# Mutating an antibody Fv against a BrnT family toxin

Target, a bacterial BrnT family toxin: MKLVWDTQKRNKNLQKHGLAFEDADQVFMRPTLEFLDDRFEYGEDRWIAIGMLGVQCVALVYTEQGEALRVISMRKATKEEQNAYEKAVLF

Starting Fv, with VH and VL each numbered sequentially: VH: EVQLLESGGGLVQPGGSLRLSCAASGITLDSSNSMYWVRQAPGKGLEWIGSILNGGGDTTYYADSAKGRFTISRDNSKNTLYLQMNSLRAEDTAVYYCARGRMPKLYYLSLWGQGTLVTVSS VL: DIQMTQSPSSLSASVGDRVTITCQASESNEFSFLAWYQQKPGKAPKLLIYRTSYLQSGVPSRFSGSGSGTDFTLTISSLQPEDFATYYCQQIYYKGGFIVTFGGGTKVEIK

Structure prediction before any mutation:
């Protein structure tokens, strides 16, 4: 999968959250709980994927851009998001 | 163009074995693609047989009807997915499709082959 | 296993009619992994709807999907001659393993 991103956002995200956009495709190697991000009119469909990066539950925001996946942000899942993910995966 | 083509179907006796192939063209079978085997008995609905997710990790999942008898594998050097079927039974008679989900939509079968017929009969 | 029940198993309708097909899961699933497929005789299935309500590229806007929890609907707002087919819902869930389930299918015949 080709990943693309804004380099300044990638660097800020790594500094703030300790998560590298280069690892985003690994989140999809296990089941994800996905929602359309409809908080704003972005002019594109943005998705929030709750999933696992190693042992860490993360929230990944992305969009599809042609044959590539454009990574917008990646952070640790909130407790609520992690609980929802665990419920869906375990049950 | 992007295509999946199944082969290896045919007539086989109960208890026999058969290996199906799914040749991919226009895509590389890698971790960006989840691969699926789905069958359809004559006049019946679709039945999931198994999947191989995470191409680099080769994680496989099987329906109960296939567990212990069927094995999914892939050969990246040949860009080909396989279904090894052992201990075949009459109820395994079906058209067998391979299908693909593409990241990030790994669970949605956006590309299908034309199918290959397997007939299990004495 | 979660079972998917489609209703009706078959129907006949005229060109221009609104057609509604339902799919019911035996258990609620927190994942939004419901899909709809169209299959014409002698052909492989074709993906119509992913993530419950989103149209796959190239699918006409007369198709729509909706639902949540256990109850899901595919609607064809104005049936066309090329919509003669069998329709399948599909759900994926994770319960100690990755599981894919198809509904039993709904055959749509044009009167």
């Amino acid at each position: 999968m080709k990943l693309v991103w804004d380099t300044q956002k990638r660097n800020k995200n790594l500094q703030k959250h300790g998560l590298a956009f280069e690892d985003a495709d690994q989140v999809f190697m296990r089941p994800t709980l996905e929602f359309l991000d409809d908080r704003f009119e972005y002019g594109e469909d943005r998705w929030i994927a709750i999933g696992m990066l190693g042992v860490q539950c993360v929230a990944l925001v992305y969009t599809e851009q042609g044959e590539a996946l454009r990574v917008i942000s990646m952070r640790k899942a909130t407790k609520e998001e992690q609980n929802a993910y665990e419920k869906a995966v375990l049950f | 163009e992007v295509q999946l083509l199944e082969s290896g179907g045919g007539l086989v006796q109960p208890g026999g074995s058969l290996r199906l192939s799914c040749a991919a063209s226009g895509i590389t079978l890698d971790s960006s693609n989840s691969m699926y085997w789905v069958r359809q008995a004559p006049g019946k609905g679709l039945e999931w047989i198994g999947s191989i997710l995470n191409g680099g990790g080769d994680t496989t999942y099987y329906a109960d009807s296939a567990k212990g008898r069927f094995t999914i594998s892939r050969d990246n050097s040949k860009n080909t997915l396989y279904l090894q079927m052992n201990s075949l039974r009459a109820e395994d008679t079906a058209v067998y499709y391979c299908a693909r989900g593409r990241m990030p939509k790994l669970y949605y079968l956006s590309l299908w082959g034309q199918g290959t017929l397997v007939t299990v009969s004495s | 296993d979660i079972q998917m029940t489609q209703s009706p198993s078959s129907l006949s309708a005229s060109v221009g009619d609104r057609v509604t097909i339902t799919c019911q899961a035996s258990e609620s699933n927190e994942f939004s992994f419901l899909a709809w497929y169209q299959q014409k005789p002698g052909k492989a299935p074709k993906l119509l709807i992913y993530r419950t309500s989103y149209l796959q590229s190239g699918v006409p806007s007369r198709f729509s999907g909706s639902g949540s929890g256990t109850d899901f609907t595919l609607t064809i707002s104005s049936l066309q001659p090329e919509d003669f087919a069998t329709y399948y819902c599909q759900q994926i869930y994770y319960k100690g393993g990755f599981i894919v389930t198809f509904g039993g299918g709904t055959k749509v015949e044009i009167k």

All structures and binding outcomes here are computational predictions, not experimental measurements.

## 1. VL Ser32 and Phe33

The first variant had glutamate in place of VL Ser32 and tyrosine in place of VL Phe33, which had grazed target Glu34 and Thr32, respectively. By the model's reckoning, it bound more weakly than the starting design, which remained the incumbent. No reliable pose emerged, though the new glutamate may have repelled target Glu34.

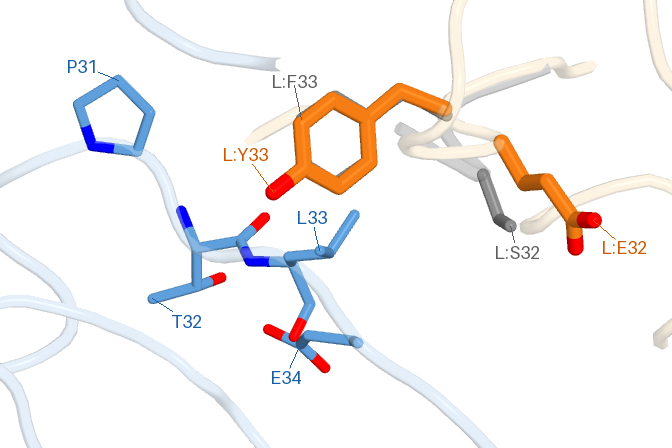
VL Ser32 to glutamate and Phe33 to tyrosine, overlaid near target Thr32 and Glu34, with old side chains gray, new ones orange and target residues blue. In every panel, a dashed line is a polar contact in that particular model; the text goes by what most predictions agree on, which may be fewer bonds.

## 2. VH Pro104 and Tyr107

Isoleucine went in place of VH Pro104, which had nestled against target Phe28, Tyr62, Glu64 and Leu69, and leucine in place of VH Tyr107, which had skimmed target Arg30 to Thr32. Predicted binding was far worse than the incumbent's. The pose was uncertain; proline's compact, rigid ring may have mattered to the loop's fit.

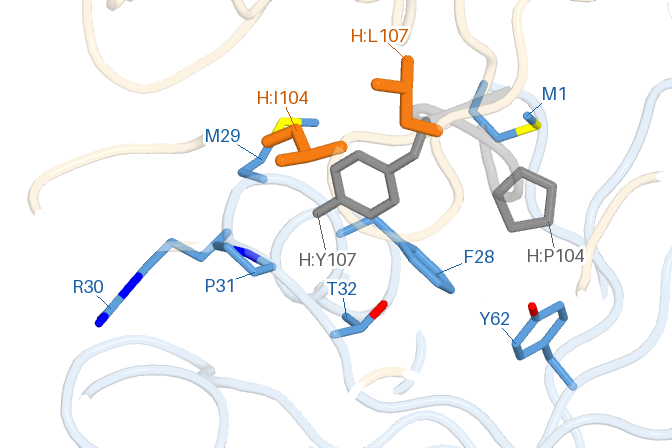
VH Pro104 to isoleucine and Tyr107 to leucine, overlaid near target Phe28, Thr32 and Tyr62.

## 3. VH Ser32 and Lys105

This variant had tyrosine in place of VH Ser32, a hydrogen-bond partner of target Met1's backbone, and arginine in place of VH Lys105, which had formed a salt bridge with target Glu64. Following these mutations, the Fv was expected to bind more tightly, and it became the incumbent. Tyrosine lay against target Met1 and Asp25, hydrogen-bonding to the latter, while arginine kept the bridge. Either could have supplied the gain.

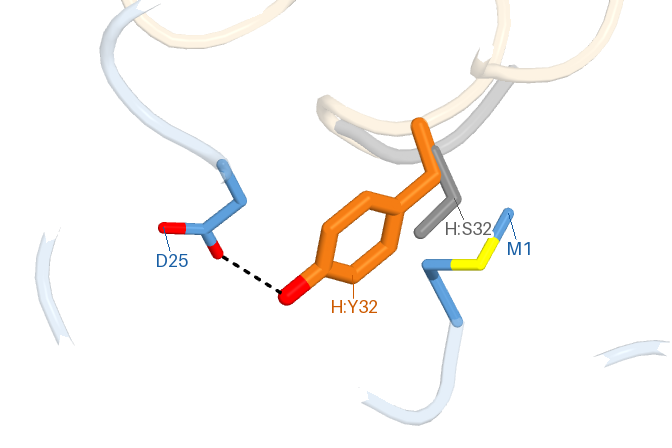
VH Ser32 to tyrosine, with target Met1 and Asp25.

## 4. VH Asn54 and Met103

Methionine stood in place of VH Asn54, which had hydrogen-bonded to the backbone of target Phe28 and Met29, and valine in place of VH Met103, which had touched target Met1, Asp25 and Phe28. The modelled interaction suffered badly. The pose moved, methionine only brushed target Met29, and valine found no stable partner. Losing asparagine's hydrogen bonds may have contributed.

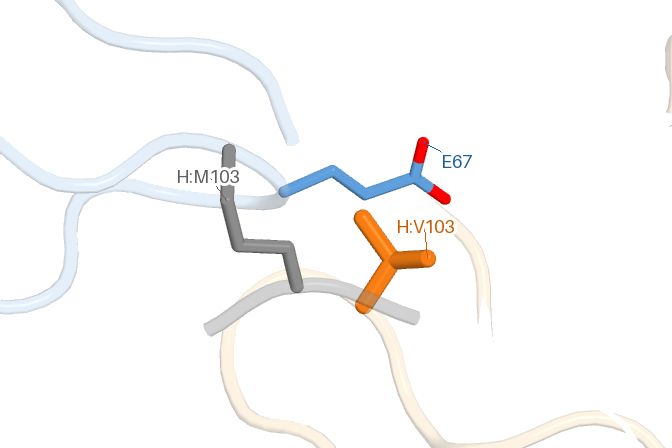
VH Met103 to valine, with target Glu67.

## 5. VH Ser31 and Arg105

Glutamate was put in place of VH Ser31, at the edge of target Met29, and leucine in place of VH Arg105, the partner of target Glu64. The variant engaged the target less strongly in the model than the incumbent did. Neither newcomer made substantial contact. In a shifted pose, VH Arg102 left target Glu67 for Glu64, suggesting that this acid favored a positive partner.

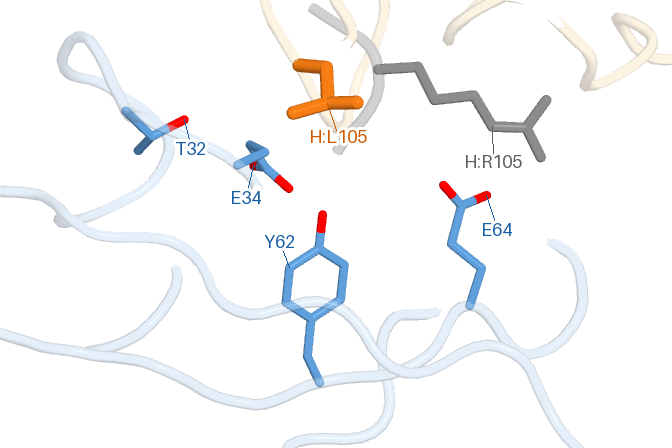
VH Arg105 to leucine, with target Glu34, Tyr62 and Glu64.

## 6. VH Tyr32 and Arg105

Leucine in place of VH Arg105, again at target Glu64, came with glutamine in place of VH Tyr32, which had contacted target Met1 and Asp25. The predicted result was a large setback. Glutamine hydrogen-bonded to target Met1's backbone but missed Asp25, and leucine could form no salt bridge. That lost charge pair, shared with the previous variant, was a likely cause.

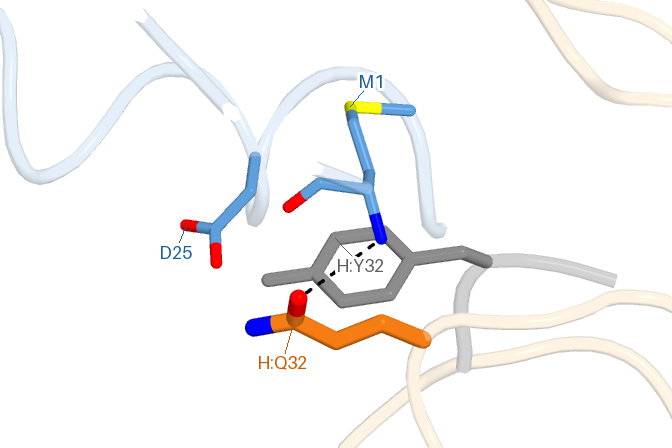
VH Tyr32 to glutamine, with target Met1 and Asp25.

## 7. VH Tyr32 and VL Phe33

Serine returned in place of VH Tyr32, the partner of target Asp25, alongside leucine in place of VL Phe33, which had rested on target Trp47. The model rated this variant about as good a binder as the incumbent, which stayed. Serine regained its bond to target Met1's backbone, and leucine only grazed Glu34 and Trp47. VH Arg105 may therefore have driven the earlier gain, unless these two mutations offset each other.

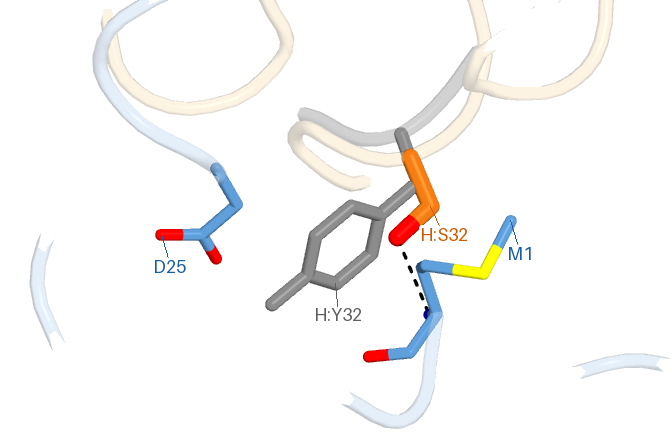
VH Tyr32 to serine, with target Met1 and Asp25.

## 8. VH Arg105 and VL Tyr94

Glycine went in place of VH Arg105, the bridge to target Glu64, and phenylalanine in place of VL Tyr94, which had covered target Pro31, Leu33, Ala88 and Val89. Computed binding was worse than the incumbent's. Phenylalanine kept those contacts while glycine lost the bridge, making arginine's removal the likelier cause.

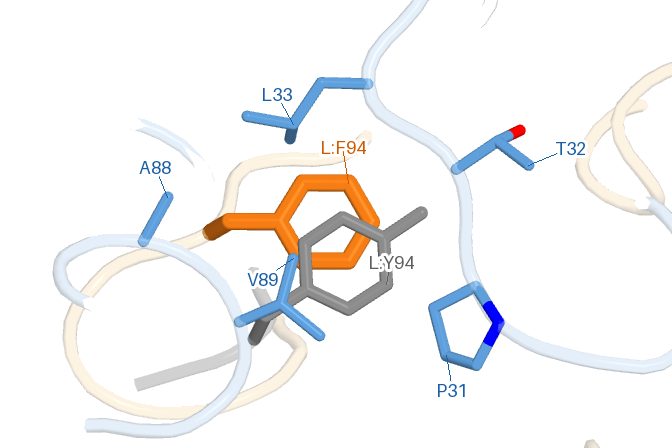
VL Tyr94 to phenylalanine, with target Pro31, Leu33, Ala88 and Val89.

## 9. VH Met103

The sole mutation was arginine in place of VH Met103, which had lain against target Met1, Asp25 and Phe28. With it, the Fv was predicted to bind less tightly. Arginine formed a salt bridge with target Glu34 and hydrogen bonds to Thr32 and Phe28's backbone, but the pose shifted and VH Pro104 lost target Phe28 and Leu69. The new bonds apparently did not repay that lost packing.

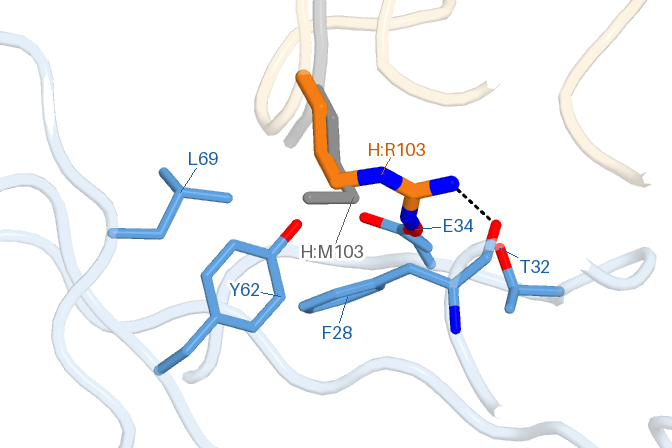
VH Met103 to arginine, with target Phe28, Thr32 and Glu34.

## 10. VH Ser31 and Pro104

This variant had asparagine in place of VH Ser31, near target Met29, and methionine in place of VH Pro104, which had sat among target Phe28, Tyr62, Glu64 and Leu69. The predicted interaction suffered greatly, and no dependable pose was found. As with isoleucine, a hydrophobic side chain seemed unable to stand in for proline, though neither was tested alone.

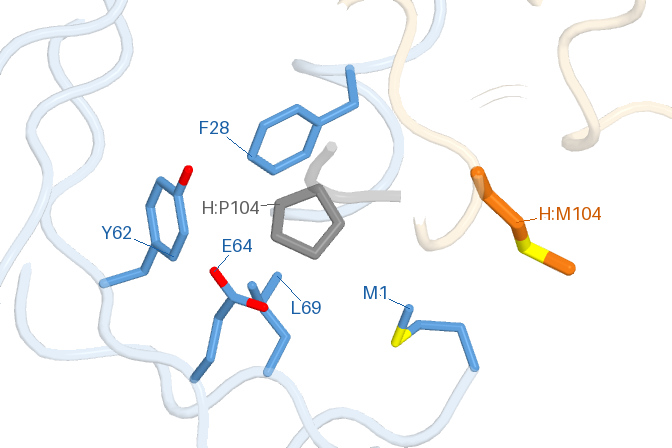
VH Pro104 to methionine, overlaid near target Phe28, Tyr62, Glu64 and Leu69.

## 11. VL Arg51

Serine stood in place of VL Arg51, which had bridged target Glu34 and Glu64, hydrogen-bonded to Tyr62 and leaned on Trp47. The variant was predicted to engage the target less strongly than the incumbent. Serine held no lasting contact, presumably lacking both the reach and the charge.

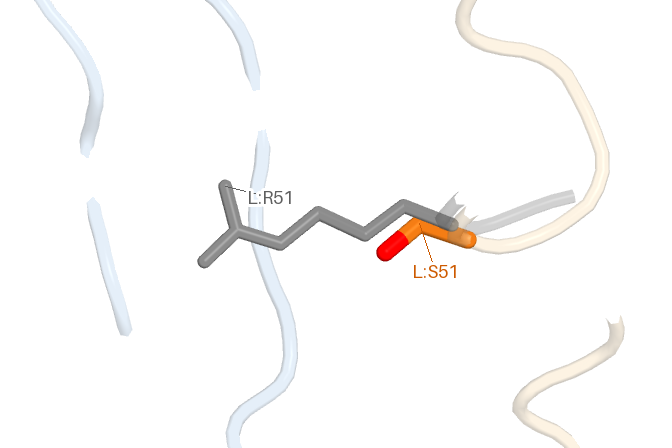
VL Arg51 to serine, with no target residue close enough to draw.

## 12. VL Phe31 and Tyr94

Glutamate went in place of VL Phe31 and asparagine in place of VL Tyr94. Both rings had touched target Leu33 and Ala88, with the first also reaching Phe35 and the second Pro31 and Val89. The computed outcome was a severe setback. No trustworthy pose emerged, but polar side chains probably suited this hydrophobic patch poorly.

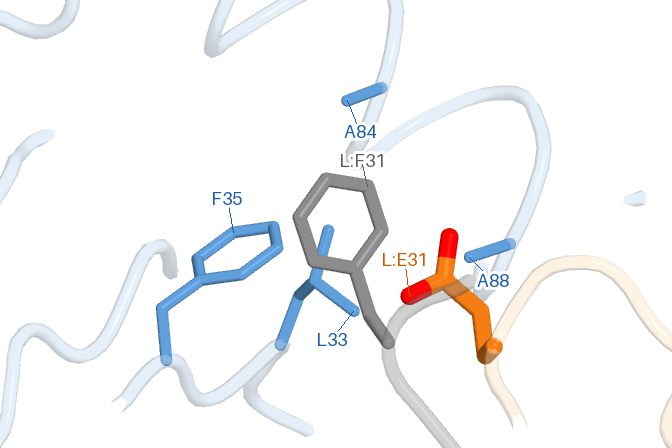
VL Phe31 to glutamate, with target Leu33, Phe35 and Ala88.

## 13. VH Ser34

Valine was put in place of VH Ser34, which had no stable target contact. By the model's reckoning, this was a stronger binder, and it became the incumbent. Valine made no stable contact either, so its effect was presumably indirect. VH Leu53 gained contact with target Arg30, and VL Gly97 a backbone hydrogen bond with target Val89, although VH Asn54 and Arg102 lost contacts.

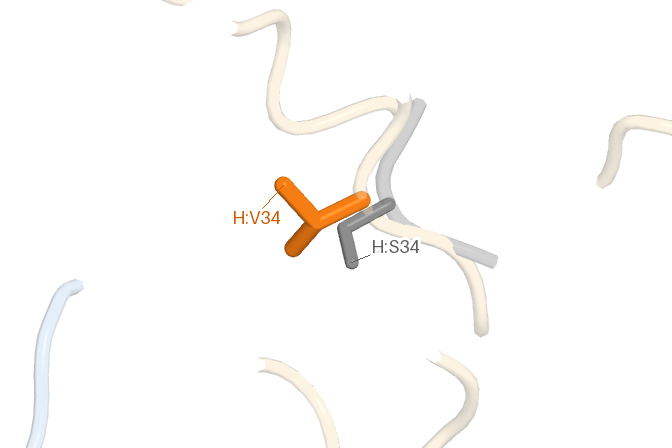
VH Ser34 to valine, with no target residue close enough to draw.

## 14. VL Arg51

Valine went in place of VL Arg51, still the partner of target Glu34, Trp47, Tyr62 and Glu64. Modelled binding was far worse than the incumbent's. The pose shifted and valine merely brushed target Glu34. Like serine, it was probably unsuitable because it could not pair with the two acids.

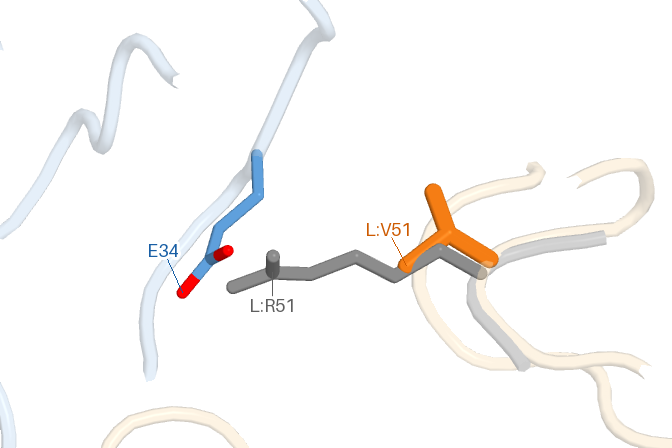
VL Arg51 to valine, with target Glu34.

## 15. VH Ser31 and VL Tyr94

This variant had aspartate in place of VH Ser31, which had touched target Met29, and phenylalanine in place of VL Tyr94, which by then hydrogen-bonded to target Thr32's backbone. It was expected to bind less tightly. Aspartate kept its contact, whereas phenylalanine lost that bond and its packing on target Leu33 and Ala88. The missing hydroxyl may have mattered, though the added charge could not be excluded.

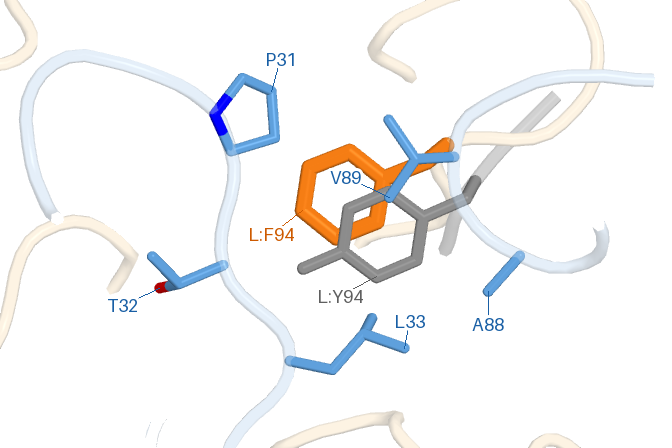
VL Tyr94 to phenylalanine, with target Pro31, Thr32, Leu33 and Val89.

## 16. VH Thr59 and Met103

Isoleucine stood in place of VH Thr59, which had no stable target contact, and alanine in place of VH Met103, which had touched target Met1, Asp25 and Phe28. The predicted interaction benefited, making this the incumbent. Isoleucine packed against target Arg30, alanine kept only Phe28, and VL Phe98 reached target Pro31. The added packing plausibly helped, but the mutations were never separated.

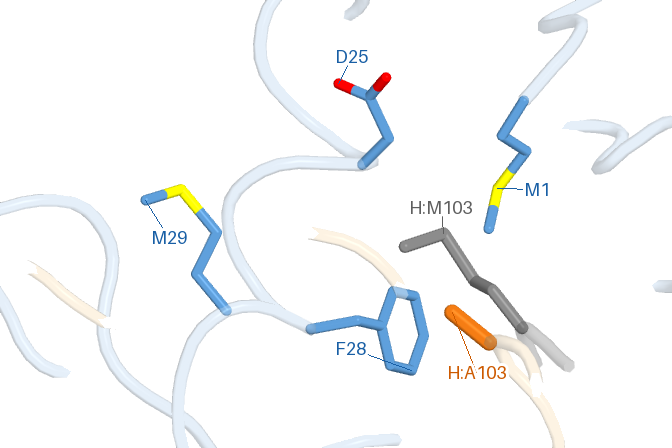
VH Met103 to alanine, with target Met1, Asp25, Phe28 and Met29.

## What the predictions favored

The best design carried VH Tyr32, Val34, Ile59, Ala103 and Arg105, and was predicted to bind far better than the starting Fv.

Final sequence: VH: EVQLLESGGGLVQPGGSLRLSCAASGITLDSYNVMYWVRQAPGKGLEWIGSILNGGGDITYYADSAKGRFTISRDNSKNTLYLQMNSLRAEDTAVYYCARGRAPRLYYLSLWGQGTLVTVSS VL: DIQMTQSPSSLSASVGDRVTITCQASESNEFSFLAWYQQKPGKAPKLLIYRTSYLQSGVPSRFSGSGSGTDFTLTISSLQPEDFATYYCQQIYYKGGFIVTFGGGTKVEIK

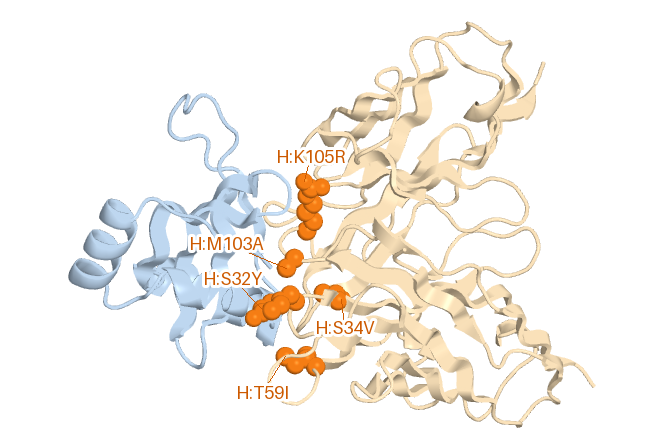
The final complex, with the target pale blue, the Fv pale orange and mutated side chains as orange spheres.

The predictions favored long, positive side chains facing the target's acids: VL Arg51 at Glu34 and Glu64, and VH Arg105 at Glu64. They also favored VH Pro104 against target Phe28, Tyr62 and Leu69, and the aromatic VL Phe31 and Tyr94 on the hydrophobic patch around target Leu33. A small alanine sufficed at VH 103 when paired with isoleucine at VH 59, and valine at VH 34 helped without steady contact.

The modelled results argued against removing either arginine's charge, replacing the proline, making both aromatic positions polar, or placing arginine at VH 103, where a new salt bridge came at the expense of existing packing.